A tyrosine sits in a loop of the target, an OsmC family protein from Gammaproteobacteria, just ahead of an exposed strand edge. The starting design, a 94-residue minibinder, pairs its first strand with that edge and lays a helix across the neighbouring surface.

Target sequence: MSIKVKWGGGCRFNVTTAGGFSFNVDSTGTQAPCPTEVLLSALGSCSATDVVLMLQEQGFQVESLENSITFVLTDSEPRLYQSANLHFVAEGSGFTSDDVLSAA

Starting binder sequence: GPRRHMEFDLNIIYRMEGGREVIRVRVRSPNTGIVVVARAVIDDRARISVRIVEAPEPRSARDRLEIRQFKRDARRAAQLFGEALIILREAAAQ

Here is the predicted structure of the unmutated complex.
């Protein structure tokens, strides 16, 4: 499987995923998300998937879920993630049984 | 069924500990007070090992489920964050 990253001029790139979906990135962050924020939002999306699945296993009917991410970069180059916080809030209804927990 | 509100924080910190690159992930529920901490170490070969270093004893079946899910969340976040740091560091060195 492959991912294509095609230069679009300047610091802009079009990314086509292995599944055929595409999105733009821009290292300046002015016309599309910068790659470092895309990477952090991928972390947020992956973590959010786990939360949704956990709630569904508990019988919760998830109507909304948000993951708010804050982060701090290092003071010097290279600018790396010093820290991040992922704050999750979910809303929904229903709870069938905590007696039926995971099979782990 | 009844309306439910679920809320928790997942906090990630990258620092040096004893000359090693370390990522600590703390998952906390303000509603239950349950806290789970994972620690990941990145070695010289950019390999990431993750261990749970803090978790409470469960007081109920619900606590047991939440603790287990927090352990999973902490491990995955530590692994993915560590991989992201390695990628960014390698890109910066180019």
């Amino acid at each position: 499987m492959s991912i294509k990253v095609k230069w679009g001029g300047g610091c802009r790139f079009n990314v086509t995923t292995a599944g055929g979906f595409s999105f733009n990135v821009d290292s300046t962050g002015t016309q599309a998300p910068c790659p470092t924020e895309v990477l952090l939002s991928a972390l947020g999306s992956c973590s959010a998937t786990d939360v949704v699945l956990m709630l569904q296993e508990q019988g919760f009917q998830v109507e909304s879920l948000e993951n708010s991410i804050t982060f701090v970069l290092t003071d010097s180059e290279p600018r790396l993630y010093q820290s991040a916080n992922l704050h999750f809030v979910a809303e929904g209804s229903g709870f069938t049984s905590d007696d039926v927990l995971s099979a782990a | 069924g009844p309306r439910r509100h679920m809320e928790f924080d997942l906090n990630i910190i990258y620092r040096m500990e004893g000359g090693r690159e370390v990522i600590r992930v703390r998952v906390r529920s303000p509603n239950t007070g349950i806290v789970v901490v994972a620690r990941a170490v990145i070695d010289d070969r950019a390999r990431i090992s993750v261990r749970i270093v803090e978790a409470p004893e469960p007081r109920s079946a619900r606590d047991r489920l939440e603790i287990r899910q927090f352990k999973r969340d902490a491990r995955r976040a530590a692994q993915l964050f560590g991989e992201a740091l390695i990628i960014l560091r390698e890109a910066a060195a180019q």

Every structure and binding effect described here is computed, not measured.

## Round 1: P2L + F8N

Q: Binder Pro2 makes a backbone hydrogen bond with target Gly94, while Phe8 pairs with target Phe88 and rests against it and Val51. What does P2L + F8N do?

A: Predicted affinity falls, and the starting design remains the current lead. The variant cannot be placed reliably on the target. Polar asparagine probably suits the hydrophobic patch poorly, though neither mutation is tested alone.

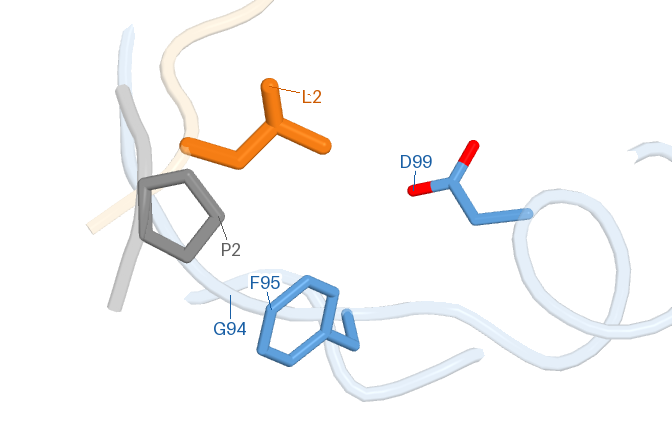
P2L near target Gly94, Phe95 and Asp99, with the old side chain gray, the new one orange and target residues blue. In every panel, a dashed line is a polar contact in that particular model; the discussion ignores those that don't recur across predictions.

## Round 2: R62Y

Q: Arg62, in the binder's helix, leans on target Phe95. How does R62Y fare?

A: Predicted affinity barely moves, so the lead stays. Tyr62 finds no lasting partner, suggesting that the Phe95 contact matters little.

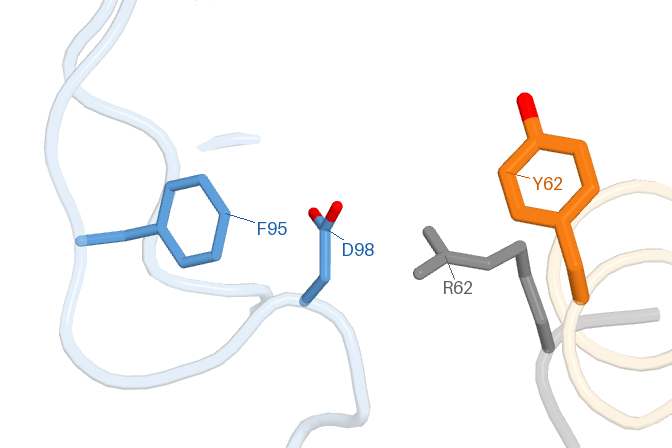
R62Y beside target Phe95 and Asp98.

## Round 3: L85N

Q: Farther along the binder's helix, Leu85 touches Leu80 in the target's loop. What follows from L85N?

A: Predicted affinity rises sharply, making this the current lead. Asn85 lies against target Tyr81, the loop tyrosine, and hydrogen-bonds to its backbone. The neutral amide likely satisfies an exposed backbone group, which leucine's side chain cannot do.

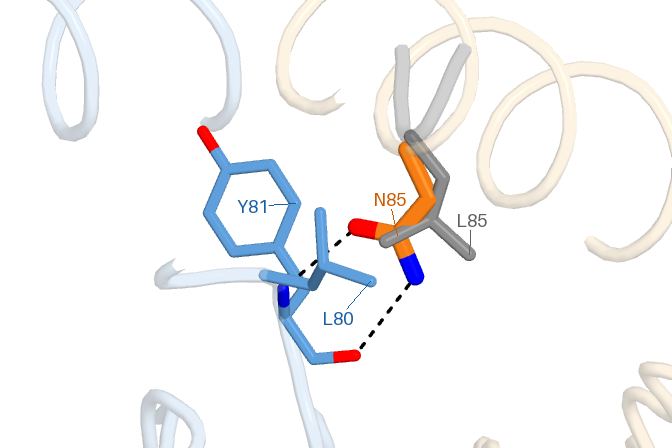
L85N with target Leu80 and Tyr81.

## Round 4: R4Y + F8M + F81M

Q: On the binder's strand, Arg4 meets target Phe60, and Phe8 meets target Val51 and Phe88. Its helical Phe81 touches target Leu43, Tyr81, Ser83 and Ala84. What does R4Y + F8M + F81M bring?

A: Predicted affinity rises, and all three carry forward. Tyr4 spreads over target Leu55, Phe60 and Glu91 through Ser93, Met8 keeps the old partners, and Met81 retains only Tyr81. Broader packing at position 4 may help, but the credit cannot be divided.

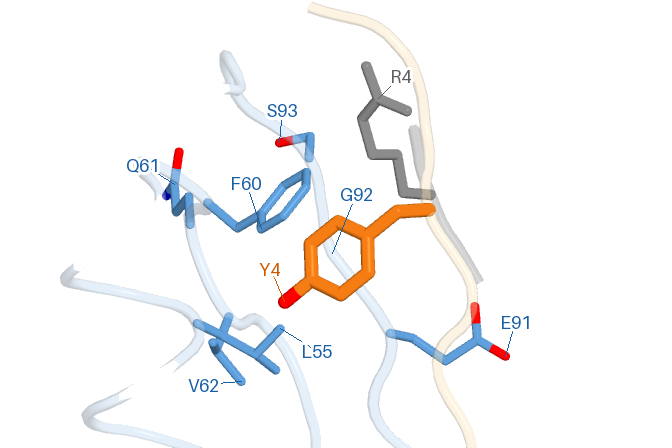
R4Y among target Leu55, Phe60, Glu91, Gly92 and Ser93.

## Round 5: M6L + N85Q + L88Q

Q: Binder Met6 touches target Val51, while binder Asn85 and Leu88 both contact target Leu80 and Tyr81. What comes of M6L + N85Q + L88Q?

A: The lead stands, with predicted affinity about level. Leu6 loses Val51 and Gln88 only grazes the loop. Gln85 preserves the bond to Tyr81's backbone, so either amide seems acceptable.

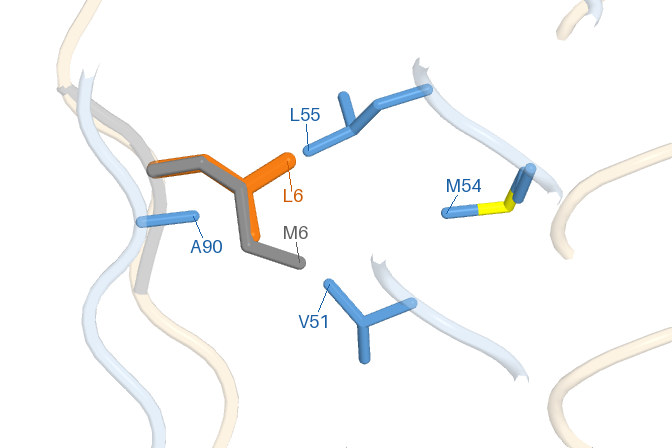
M6L near target Val51, Met54, Leu55 and Ala90.

## Round 6: Y4R + L10I

Q: Binder Tyr4 covers the patch around target Phe60, and Leu10, on the same strand, touches target Leu86. What about Y4R + L10I?

A: Predicted affinity holds steady, and neither is kept. Arg4 trades some packing for a salt bridge with target Asp99, while Ile10 adds target Phe88. Gains and losses may cancel.

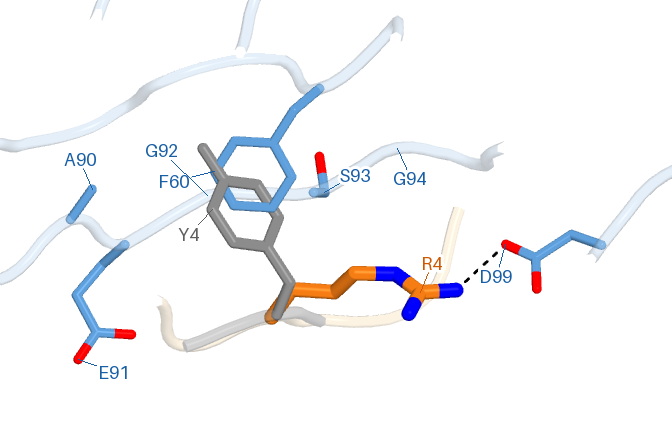
Y4R with target Phe60, Gly92 and Asp99.

## Round 7: L10I + L88R

Q: Binder Leu10 still touches target Leu86, and binder Leu88 rests on target Leu80 and Tyr81. How does L10I + L88R compare?

A: The pair enters the lead as predicted affinity rises. Ile10 again reaches target Phe88, and Arg88 hydrogen-bonds to the backbone of target Arg79 while lying against Tyr81. Since the previous pairing with L10I brings no gain, this loop bond is the likelier cause, though it is not isolated.

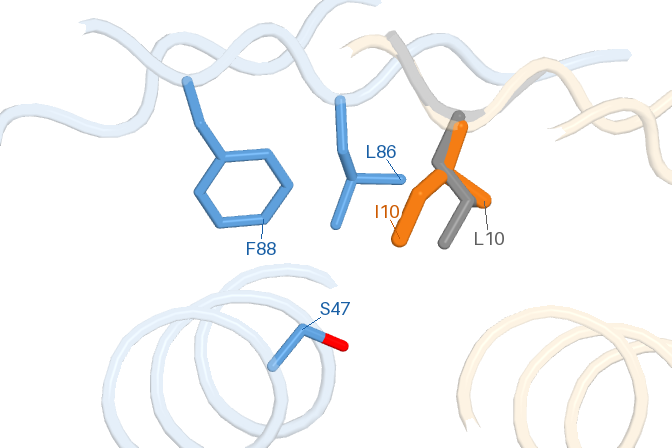
L10I beside target Ser47, Leu86 and Phe88.

## Round 8: Y14M

Q: Tyr14, on the binder's strand, contacts target Leu80 and Gln82. Does Y14M change anything?

A: Predicted affinity is essentially unchanged, and tyrosine stays. Met14 keeps both contacts and the backbone pairing with Gln82, so the ring appears dispensable.

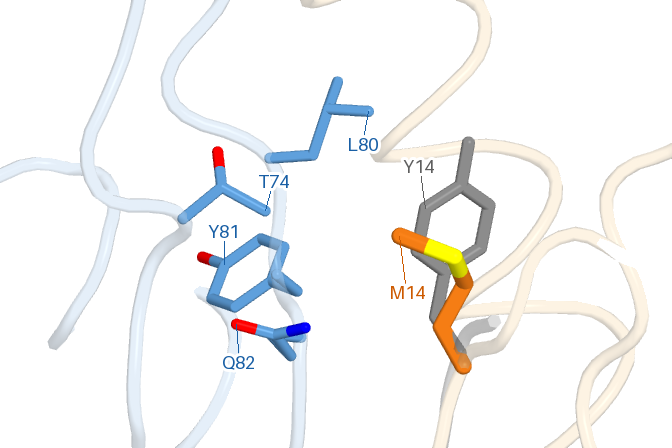
Y14M near target Leu80, Tyr81 and Gln82.

## Round 9: Y4R + P30L + D73L

Q: Binder Tyr4 lies on target Phe60 and the strand edge, and Pro30, in a binder loop, has no stable partner. The binder's helical Asp73 hydrogen-bonds to target Ser47, close to Asp50. What does Y4R + P30L + D73L do?

A: Predicted affinity rises, and the lead takes all three. Arg4 keeps Phe60, Leu30 brushes target His87, and Leu73 settles against target Asp50 and Val51. Relieving repulsion between the aspartates is a plausible reason, although D73L is never tried alone.

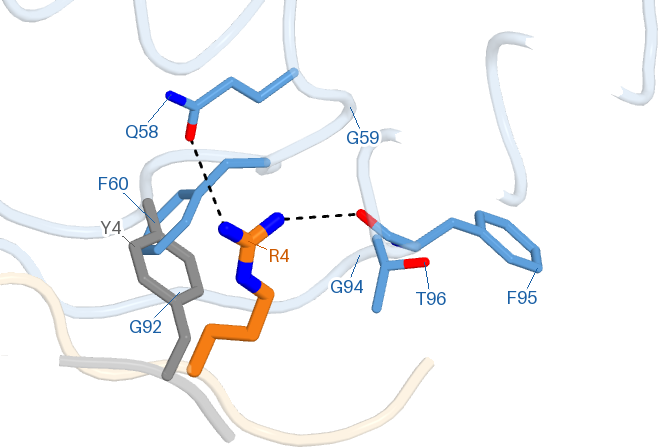
Y4R among target Gln58, Phe60, Gly92 and Gly94.

## Round 10: R62Y + L80G

Q: In the binder's helix, Arg62 now lacks a steady partner and Leu80 touches target Leu43. What results from R62Y + L80G?

A: Little happens to predicted affinity, and the lead is retained. Tyr62 hydrogen-bonds to target Gln58, perhaps offsetting the packing that Gly80 gives up.

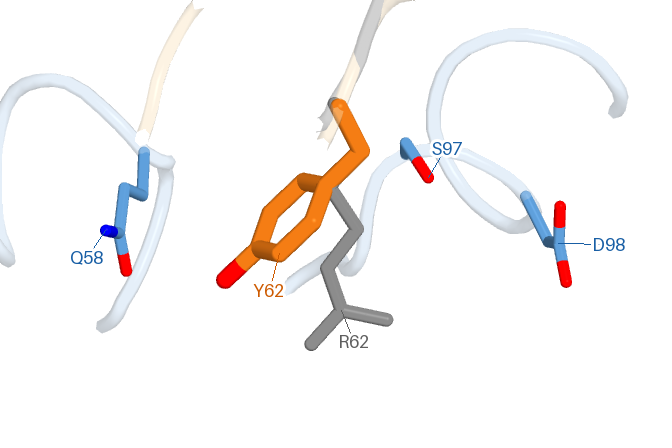
R62Y with target Gln58, Ser97 and Asp98.

## Round 11: R4V + M6L + N85R

Q: Binder Arg4 touches target Phe60 and Ser93, Met6 now meets target Leu55, Phe60 and Ala90, and Asn85 holds target Leu80 and Tyr81. How does R4V + M6L + N85R fare?

A: Predicted affinity falls steeply, and the set is dropped. The backbone bonds at these positions survive, but Val4 no longer presses on Ser93, Leu6 on Phe60 or Ala90, or Arg85 on Tyr81. Thinner packing at both ends of the interface may be responsible.

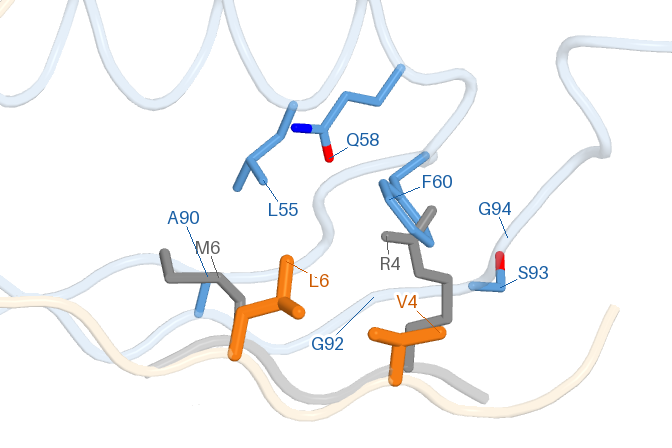
R4V + M6L near target Leu55, Phe60, Ala90 and Ser93.

## Round 12: E7R + E66K + R88Y

Q: On the binder's strand, Glu7 hydrogen-bonds to target His87. In its helix, Glu66 skims target Gln58, and Arg88 bonds to target Thr36 and Arg79. What follows from E7R + E66K + R88Y?

A: A large fall in predicted affinity leaves the lead in place. Arg7 loses His87, and Tyr88 bonds to target Pro35 and Thr36 but releases Arg79. These losses may outweigh Lys66's new salt bridge with target Asp99.

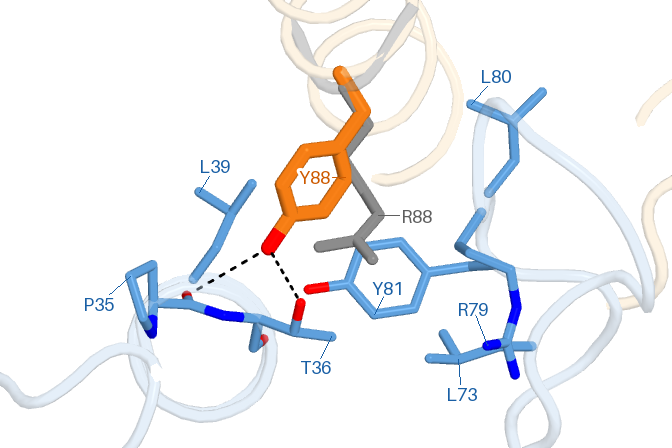
R88Y among target Pro35, Thr36, Leu39, Arg79 and Tyr81.

## Round 13: N11L + R62H + A92Y

Q: Binder Asn11 hydrogen-bonds to the target's own Asn85, binder Arg62 is unpartnered, and binder Ala92 touches target Pro78. What about N11L + R62H + A92Y?

A: Predicted affinity stays level, so none is adopted. Leu11 swaps its bond for packing, His62 hardly reaches the target, and Tyr92 covers target Glu77 through Arg79. The added coverage brings no evident net benefit.

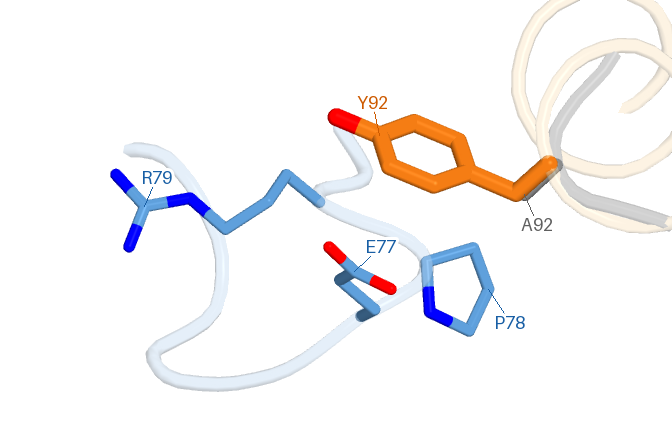
A92Y beside target Glu77, Pro78 and Arg79.

## Round 14: H5E + M6L + D9N

Q: Along the binder's strand, His5 bonds to target Glu91, Met6 touches target Leu55, Phe60 and Ala90, and Asp9 bonds to target Asn85 and His87. What does H5E + M6L + D9N do?

A: The lead remains, as predicted affinity scarcely shifts. Asn9 keeps both bonds, but Glu5 sits near the like-charged Glu91 and Leu6 packs less. The contacts do not explain this tolerance.

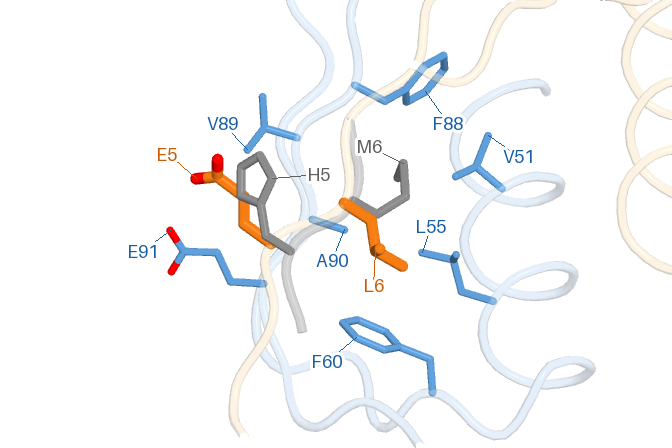
H5E + M6L with target Leu55, Phe60, Val89 and Glu91.

## Round 15: P2E + R4F + E21Y

Q: Binder Pro2 pairs with target Gly94, Arg4 touches target Phe60 and Ser93, and Glu21, on the binder's second strand, grazes target Leu80. How does P2E + R4F + E21Y compare?

A: Predicted affinity is much the same, and the lead holds. Glu2 and Tyr21 behave like their predecessors, while Phe4 reaches farther, including target Leu55 and Val62. A ring at position 4 thus seems optional.

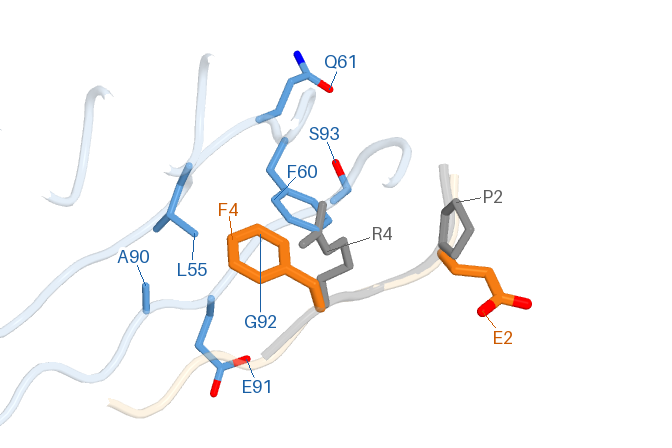
P2E + R4F near target Leu55, Phe60, Glu91 and Ser93.

## Round 16: M81D

Q: Met81, in the binder's helix, rests on target Leu43 and Tyr81. What comes of M81D?

A: Predicted affinity shows no clear change, and methionine stays. Asp81 makes only glancing contact with both, suggesting that this packing contributes little.

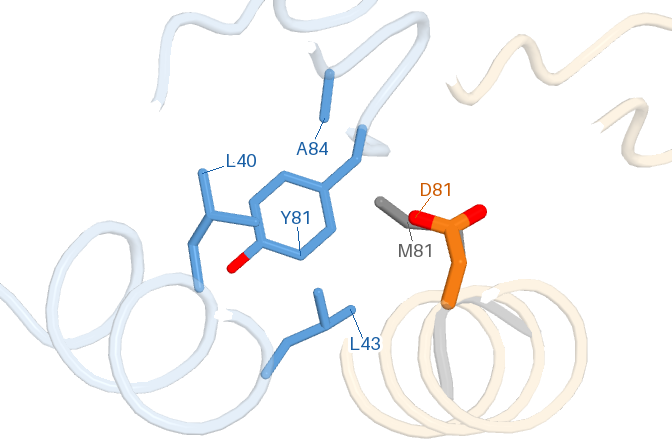
M81D beside target Leu40, Leu43, Tyr81 and Ala84.

## What the target wants

The best design is the lead from round 9, with predicted affinity far above the start. It carries F8M + L10I + P30L + D73L + F81M + L85N + L88R, position 4 having returned to arginine.

Final binder sequence: GPRRHMEMDINIIYRMEGGREVIRVRVRSLNTGIVVVARAVIDDRARISVRIVEAPEPRSARDRLEIRQFKRLARRAAQLMGEANIIRREAAAQ

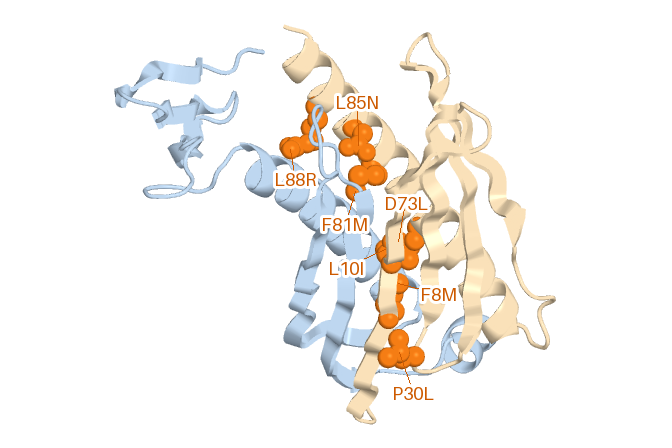
The final complex, with the target pale blue, the binder pale orange and side chains that differ from the start as orange spheres.

The predictions favor a binder strand paired with the target's edge from Gln82 to Gly94, and a helix that hydrogen-bonds to the backbone of the Tyr81 loop. The clearest preference is asparagine at binder position 85, with glutamine apparently tolerated. Evidence from combined mutations also supports arginine at 88, leucine at 73, hydrophobic side chains at 6, 8 and 10, glutamate at 7, and a long or aromatic residue at 4. Binder positions 14, 62 and 81 look permissive.

The predictions lean against an acid at binder position 73, beside target Asp50. Asparagine at 8, valine at 4, arginine at 7 or 85, and tyrosine at 88 also warrant caution, since each belongs to a combination that lowers predicted affinity.